# Nanobody design against an Acetobacter DUF3293 domain-containing protein

Target sequence: MGRVRVLSPALFRAYCLTAYRAGALDVRVGRRARNVTERGDIVFLSACNPGGRRYPDRWNGRMMERLSEQLRRYDYIAGEGRLGRWAESLVAARMPLAKSLCLARLFRQNGVVLVRRDQIARLILLR

Starting nanobody, numbered sequentially rather than by an antibody scheme: QVQLQESGGGLVQPGGSLRLSCAASGSISSILLIGWYRQAPGKQREQVATIIAGGYTDYADSVKGRFTISRDNAKNTVYLQMNSLKPEDTAVYYCNAYVGLLSAPSDSSWGQGTQVTVSS

Predicted structure:
């Protein structure tokens, strides 16, 4: 197991201020999720901008299509993370956390946001 | 791919001022977080100031009240205004950016930086 990654204060603040939205879900890290009535894990994940580099929108669209192919066995809906005028495309998927982390690694992502009924939403970082 | 270029460093006397610029090759409105970082010889790189989408700013305790981060979307540039400079502010200053939250940051993408030297 790798070491726990320590976030800078600014990056942690950005995670907490960002609205993660998909369908009826409107979620912020560290706050209870609204409109989550079913049990089980919901995970927000993206394939955009792998490695943290900005790619053209058409290229990111193709990456999101590839992510969707990996999700065809799961229930998922398209969504976004938003903070002011900034937005990042993502999906909310009903899937096991462990599988979501494998996908996030495959697409060179930092982590996922985990949502469970009656719990605060949590940021899960990859190593 | 957004590329960032630092400029504006130099030699200044204690109490003086400098303005650093971080020019982006693309729109800074598509960037979640832009920050200024510094590394003095023999020390680890430390965060100095950040500005995130939505306009929130954050500063290291050692620079609060003296440094101001700002952005000019029309010029695709982020500035660090450094006032009341002290010898302890001597370092190479870097800017870096996060384009997304869930995308992994690249630790190996640091540029050459701009040298700030505060000396009599």
């Amino acid at each position: 197991m790798g070491r726990v990654r320590v976030l800078s204060p600014a990056l942690f603040r950005a995670y907490c201020l960002t609205a993660y939205r998909a369908g009826a879900l409107d979620v912020r890290v560290g706050r209870r999720a609204r409109n989550v009535t079913e049990r089980g894990d919901i995970v927000f994940l993206s394939a955009c901008n792998p490695g943290g580099r900005r790619y053209p929108d058409r290229w990111n669209g193709r990456m999101m299509e590839r992510l969707s192919e990996q999700l065809r066995r799961y229930d998922y809906i398209a969504g976004e993370g938003r903070l002011g005028r900034w937005a990042e495309s993502l999906v909310a998927a009903r899937m096991p956390l462990a599988k979501s982390l494998c996908l996030a690694r495959l697409f060179r992502q930092n982590g996922v946001v985990l949502v469970r009924r009656d719990q605060i939403a949590r940021l899960i970082l990859l190593r | 791919q957004v590329q960032l270029q630092e400029s504006g460093g130099g030699l200044v006397q204690p109490g003086g001022s400098l303005r650093l610029s971080c020019a982006a090759s693309g729109s800074i409105s598509s960037i979640l977080l832009i920050g200024w970082y510094r590394q003095a010889p023999g020390k680890q790189r430390e965060q100095v100031a950040t500005i995130i989408a939505g306009g929130y700013t954050d500063y290291a305790d050692s620079v609060k009240g003296r440094f101001t981060i700002s952005r000019d979307n029309a010029k695709n540039t982020v500035y660090l205004q450094m006032n009341s400079l002290k010898p302890e502010d001597t370092a190479v200053y870097y800017c870096n950016a996060y384009v997304g939250l869930l995308s992994a940051p690249s630790d190996s993408s640091w540029g050459q930086g701009t040298q700030v030297t505060v000396s009599s």

All structures and binding outcomes here were predicted by computation, and none was measured.

## 1. Ile52→Tyr + Tyr98→Ile

The nanobody's Ile52, in CDR2, lay against the target's helical Arg13 and Ala14, while Tyr98, in CDR3, touched target Leu11. Predicted affinity improved over the starting design, and the pair became the running best. Tyr52 added contacts with target Ala10 and Leu17 and a hydrogen bond to the Ala10 backbone, whereas Ile98 only grazed Leu11. Wider coverage of the helix may have helped, but neither change was tested alone.

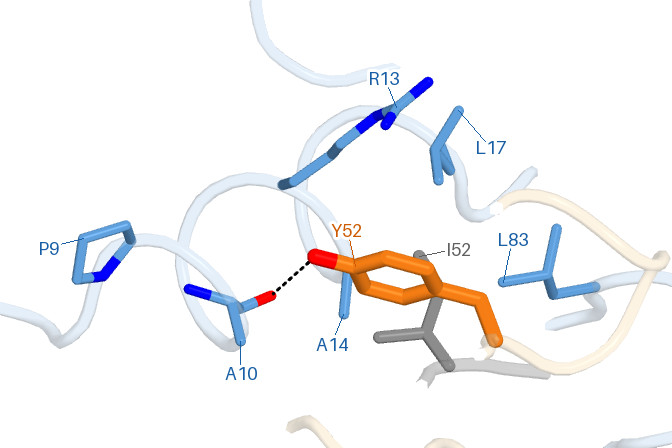
Ile52→Tyr near target Ala10, Arg13, Ala14 and Leu17, with the old side chain gray, the new one orange and target residues blue. Throughout, dashed lines are the polar contacts of just the one model drawn; the text goes by what most predictions agree on, which may be fewer bonds.

## 2. Val99→Ala

Val99 in CDR3 touched target Arg54 and hydrogen-bonded through its backbone to target Trp86. Computed binding was weaker with alanine. Ala99 kept both interactions, adding contact with target Arg53 and a backbone hydrogen bond to target Gly52, which the nanobody's Ser103 lost. The contacts did not clearly explain the decline.

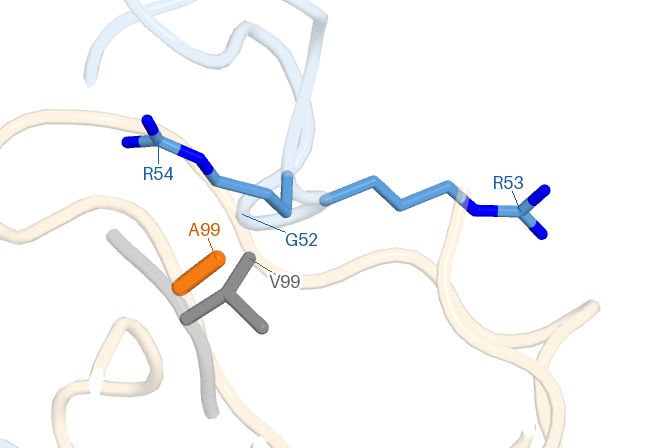
Val99→Ala beside target Gly52, Arg53 and Arg54.

## 3. Leu101→Met

Leu101 in CDR3 nestled among target Ala14, Tyr15, Thr18, Tyr20 and Trp86. Relative to the running best, methionine was predicted to be detrimental to binding. It reached target Gly81, Glu88 and Leu90 but left Ala14, suggesting that branched leucine suited this aromatic-lined site better than a longer, flexible chain.

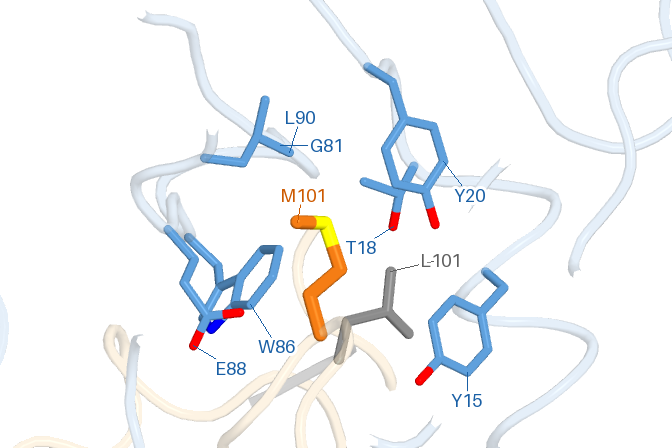
Leu101→Met among target Tyr15, Thr18, Tyr20, Trp86 and Leu90.

## 4. Leu101→Phe

Besides filling that site, Leu101 made backbone hydrogen bonds to target Tyr15 and Glu88. When phenylalanine was introduced, the modelled complex was much weaker. Phe101 kept those bonds and touched target Leu90, but it too lost Ala14. The rigid ring probably fitted poorly despite being hydrophobic.

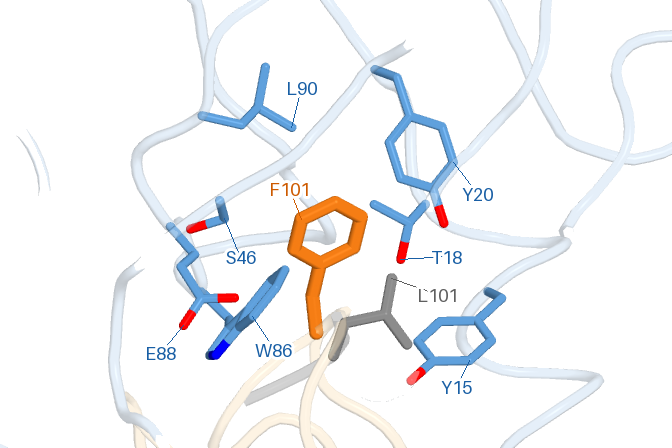
Leu101→Phe among target Tyr15, Tyr20, Trp86, Glu88 and Leu90.

## 5. Leu32→Gln + Tyr56→Ser

Leu32 in CDR1 rested on target Ala14, Leu83 and Trp86, and Tyr56 in CDR2 covered target Leu17 and Leu83. Predicted affinity fell far below the running best. The nanobody could not be placed reliably, so new contacts were unknown. Stripping cover from a hydrophobic patch was a plausible cause, though each change's share was unclear.

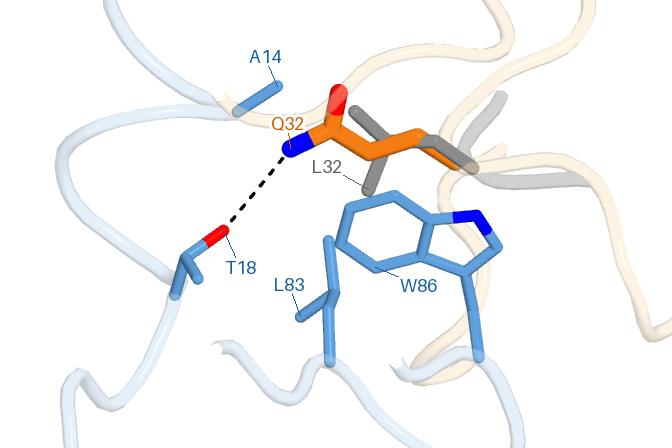
Leu32→Gln near target Ala14, Leu83 and Trp86.

## 6. Leu32→Glu

This step changed only Leu32, the nanobody's contact with target Ala14, Leu83 and Trp86. The computation gave much weaker binding. Again no dependable binding arrangement emerged. A carboxylate is costly to bury against nonpolar side chains, and both steps at this position were consistent with a need for hydrophobicity.

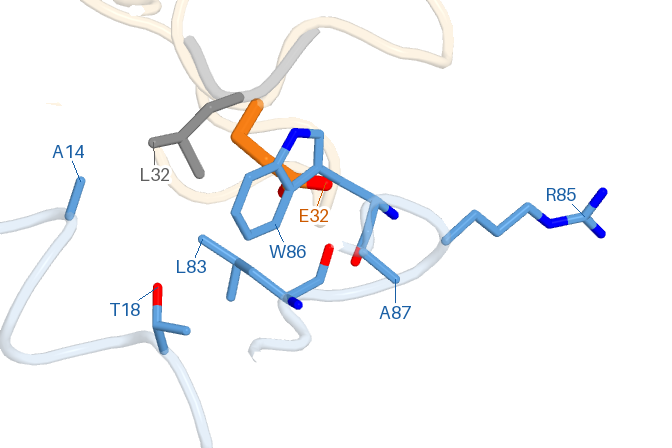
Leu32→Glu laid onto the earlier design's pose, near target Ala14, Leu83 and Trp86.

## 7. Tyr52→Gln

The nanobody's Tyr52 spanned target Ala10, Arg13, Ala14 and Leu17 and hydrogen-bonded to the Ala10 backbone. Glutamine was judged likely to impair binding relative to the running best. It only brushed those residues and lost the bond, suggesting that the helix favored tyrosine's broad ring and hydroxyl.

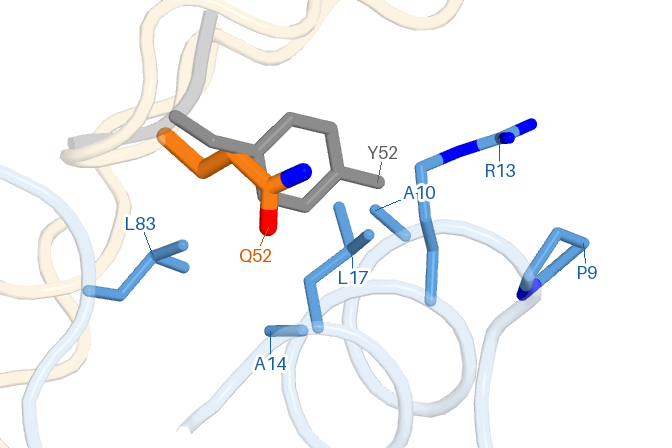
Tyr52→Gln against target Ala10, Arg13, Ala14 and Leu17.

## 8. Ala53→Asn

Ala53 in CDR2 touched the target's strand residues Leu83 and Trp86. With asparagine, the predicted complex was tighter, and this design became the running best. Asn53 lay along target Gly84, Arg85 and Trp86 and hydrogen-bonded to the Arg85 backbone. Its short amide probably suited the loop's exposed main chain, although CDR3 contacts also changed.

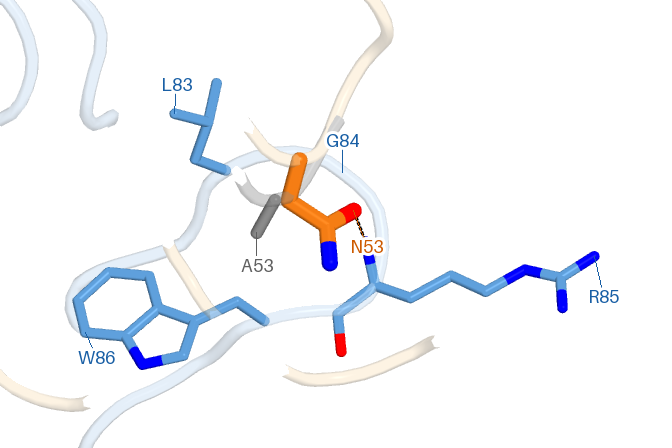
Ala53→Asn beside target Leu83, Gly84, Arg85 and Trp86.

## 9. Ala104→Leu

Ala104 in CDR3 sat against Gly51 in a target loop. Predicted affinity declined sharply with leucine. Leu104 added contacts with target Gln109 and Asn110 and backbone hydrogen bonds to Gly52 and Arg108. However, the nanobody's Leu102 lost target Tyr20 and Val113, and Ser103 lost a bond to target Glu88. The extra bulk may have displaced CDR3.

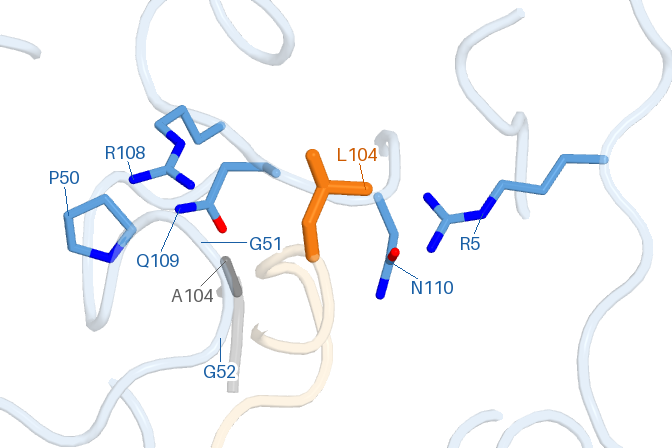
Ala104→Leu near target Gly51, Gly52, Arg108, Gln109 and Asn110.

## 10. Leu102→Phe

Leu102 in CDR3 reached into a hydrophobic target pocket that included Tyr15, Tyr20, Phe44, Leu90, Val112 and Val113. Binding was computed to be weaker with phenylalanine. The ring retained most of these partners but lost Phe44, and neighboring Ser103 lost its hydrogen bonds to target Glu88. A larger residue may have been awkward for the loop to accommodate.

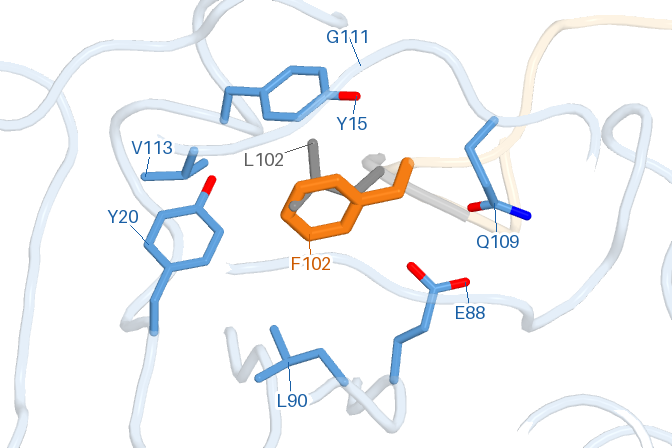
Leu102→Phe among target Tyr15, Tyr20, Leu90 and Val113.

## 11. Asp58→Asn

Asp58 in CDR2 formed a salt bridge with target Arg13. Asparagine was predicted to be strongly detrimental to binding. Asn58 held no consistent contact with the target. Because the two side chains are similar in size and shape, the missing negative charge was the likely reason.

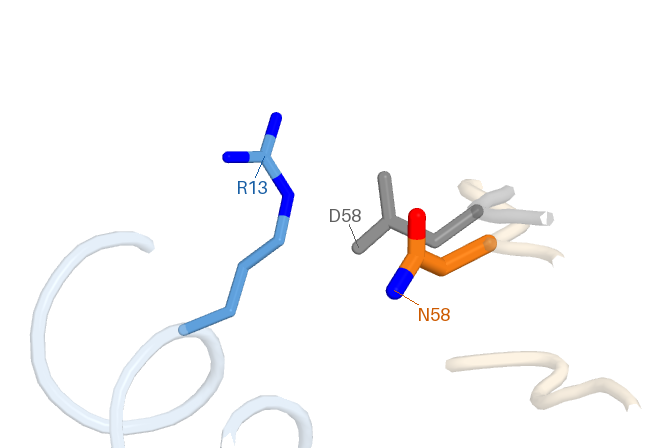
Asp58→Asn near target Arg13.

## 12. Leu101→Ser

In the running best, the nanobody's Leu101 contacted target Ala14, Tyr15, Thr18 and Trp86. When serine replaced it, the modelled complex was weaker. Ser101 retained only a backbone hydrogen bond to Tyr15 and probably left the site underfilled. Together with the methionine and phenylalanine results, this pointed to a preference for leucine's size and shape.

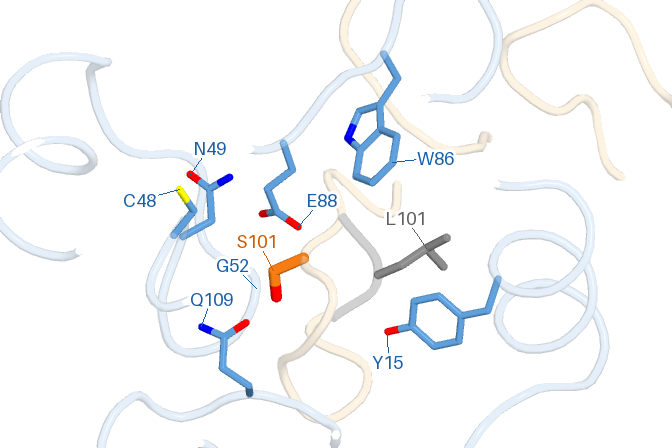
Leu101→Ser near target Tyr15, Trp86 and Glu88.

## 13. Asp107→Tyr

Asp107 in CDR3 made only glancing contact with target Gly52. Predicted affinity dropped far below the running best. Tyr107 just skimmed target Ser8, and the nanobody's Thr57 lost a backbone hydrogen bond to target Arg13. These small differences did not explain so large a decline, though aspartate may have supported the loop's shape or complemented this arginine-rich target.

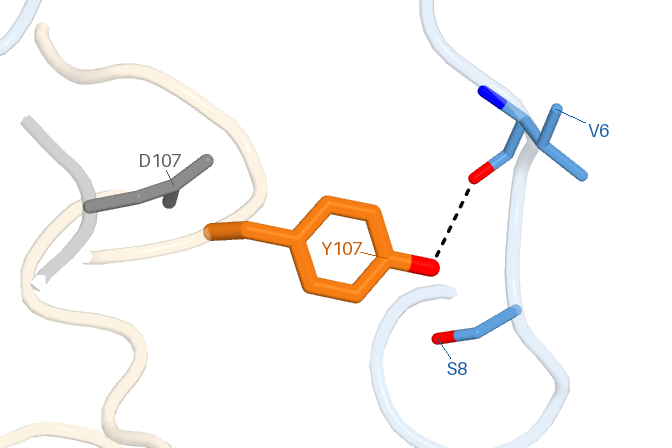
Asp107→Tyr near target Val6 and Ser8, with the old nanobody laid onto the new pose.

## 14. Ser103→Ile

Ser103 in CDR3 touched target Cys48 and hydrogen-bonded to target Glu88 through both side chain and backbone, and to Asn110 through its backbone. Computed binding was much weaker with isoleucine. Only the Asn110 bond survived, and the nanobody's Leu101 also lost its bond to Glu88. A bulky nonpolar group probably suited this polar spot poorly.

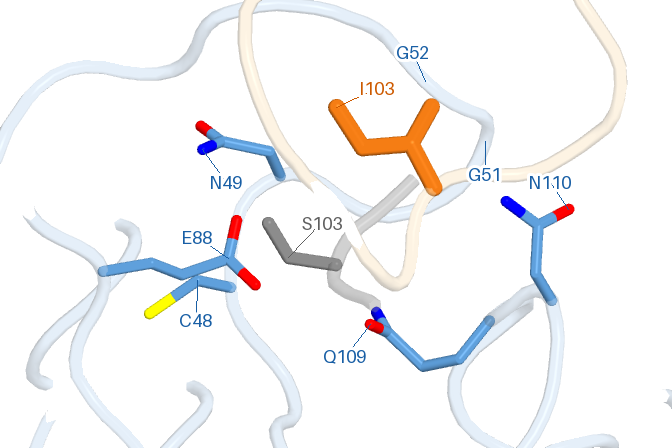
Ser103→Ile near target Cys48, Glu88 and Asn110.

## 15. Leu102→Asn

The nanobody's Leu102 occupied the hydrophobic pocket and made backbone hydrogen bonds to target Glu88 and Asn110. Asparagine was predicted to benefit binding, and this design became the running best. The nanobody settled into a different position, with Asn102 out of the pocket, touching target Gly52 and Gln109 and hydrogen-bonding to the backbones of Asn49, Arg108 and Asn110. These bonds apparently outweighed the lost hydrophobic contacts and CDR3 bonds to Glu88, though the rearrangement made attribution uncertain.

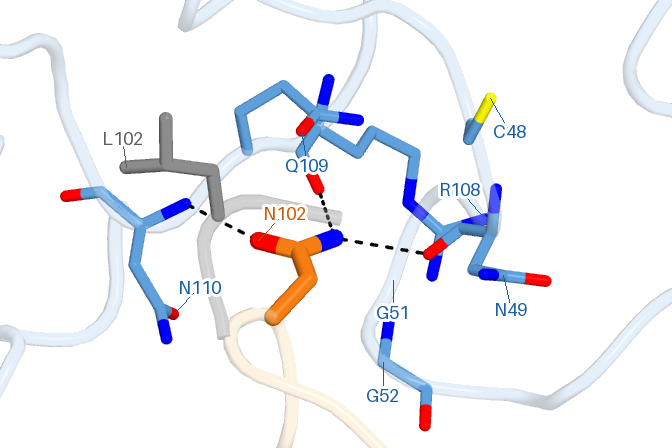
Leu102→Asn near target Asn49, Gly52, Arg108, Gln109 and Asn110, with the old nanobody laid onto the new pose.

## 16. Asn53→Arg

The nanobody's Asn53 followed target Gly84, Arg85 and Trp86, hydrogen-bonding to the Arg85 backbone. With arginine, the predicted complex was weaker. Arg53 touched target Leu83 and Trp86 but lost the bond and brought a positive charge close to Arg85. Both the lost bond and repulsion probably contributed.

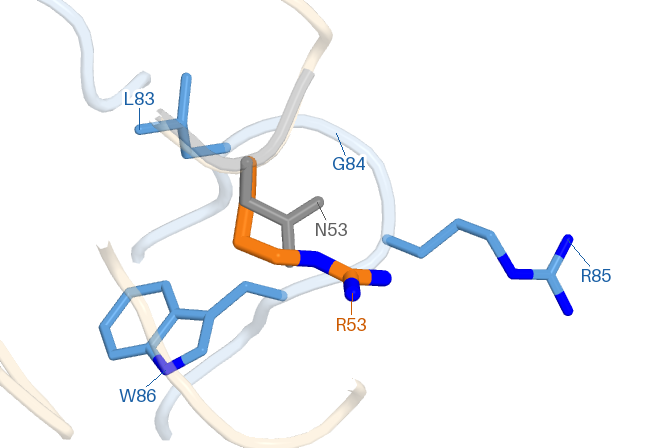
Asn53→Arg beside target Leu83, Gly84, Arg85 and Trp86.

## The final design and what the target favors

The best design came from step 15 and carried Ile52→Tyr + Ala53→Asn + Tyr98→Ile + Leu102→Asn. Its interface was modelled with confidence, and its predicted binding was far better than the starting nanobody's.

Final sequence: QVQLQESGGGLVQPGGSLRLSCAASGSISSILLIGWYRQAPGKQREQVATIYNGGYTDYADSVKGRFTISRDNAKNTVYLQMNSLKPEDTAVYYCNAIVGLNSAPSDSSWGQGTQVTVSS

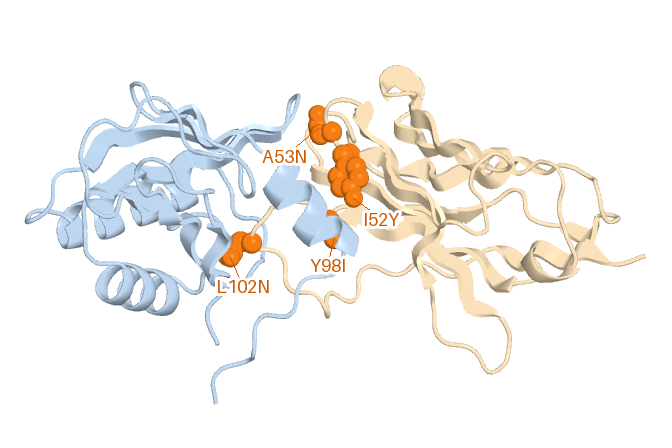
The final complex, with the target pale blue, the nanobody pale orange and side chains that differ from the start as orange spheres.

The predictions favored hydrophobic cover over the target's helix and neighboring Leu83 and Trp86. Nanobody Leu32, Tyr52 and Leu101 supplied it, joined by Leu33, Tyr56 and Ile98, whose individual contributions were not isolated. A negative charge at nanobody position 58 was favored opposite target Arg13. Against the target's loops, short amides that bonded to main chain did best: Asn53 at target Arg85, and Asn102 at target Asn49, Arg108 and Asn110.

The predictions disfavored polar or charged replacements for the nanobody's Leu32, glutamine at 52, arginine at 53, alanine at 99, any tested replacement for Leu101, and bulky hydrophobic substitutions at 102 to 104. Asp107 also appeared worth keeping despite its minimal contact, although the Asp107, Ser103 and Ala104 changes were tested only before the step 15 rearrangement.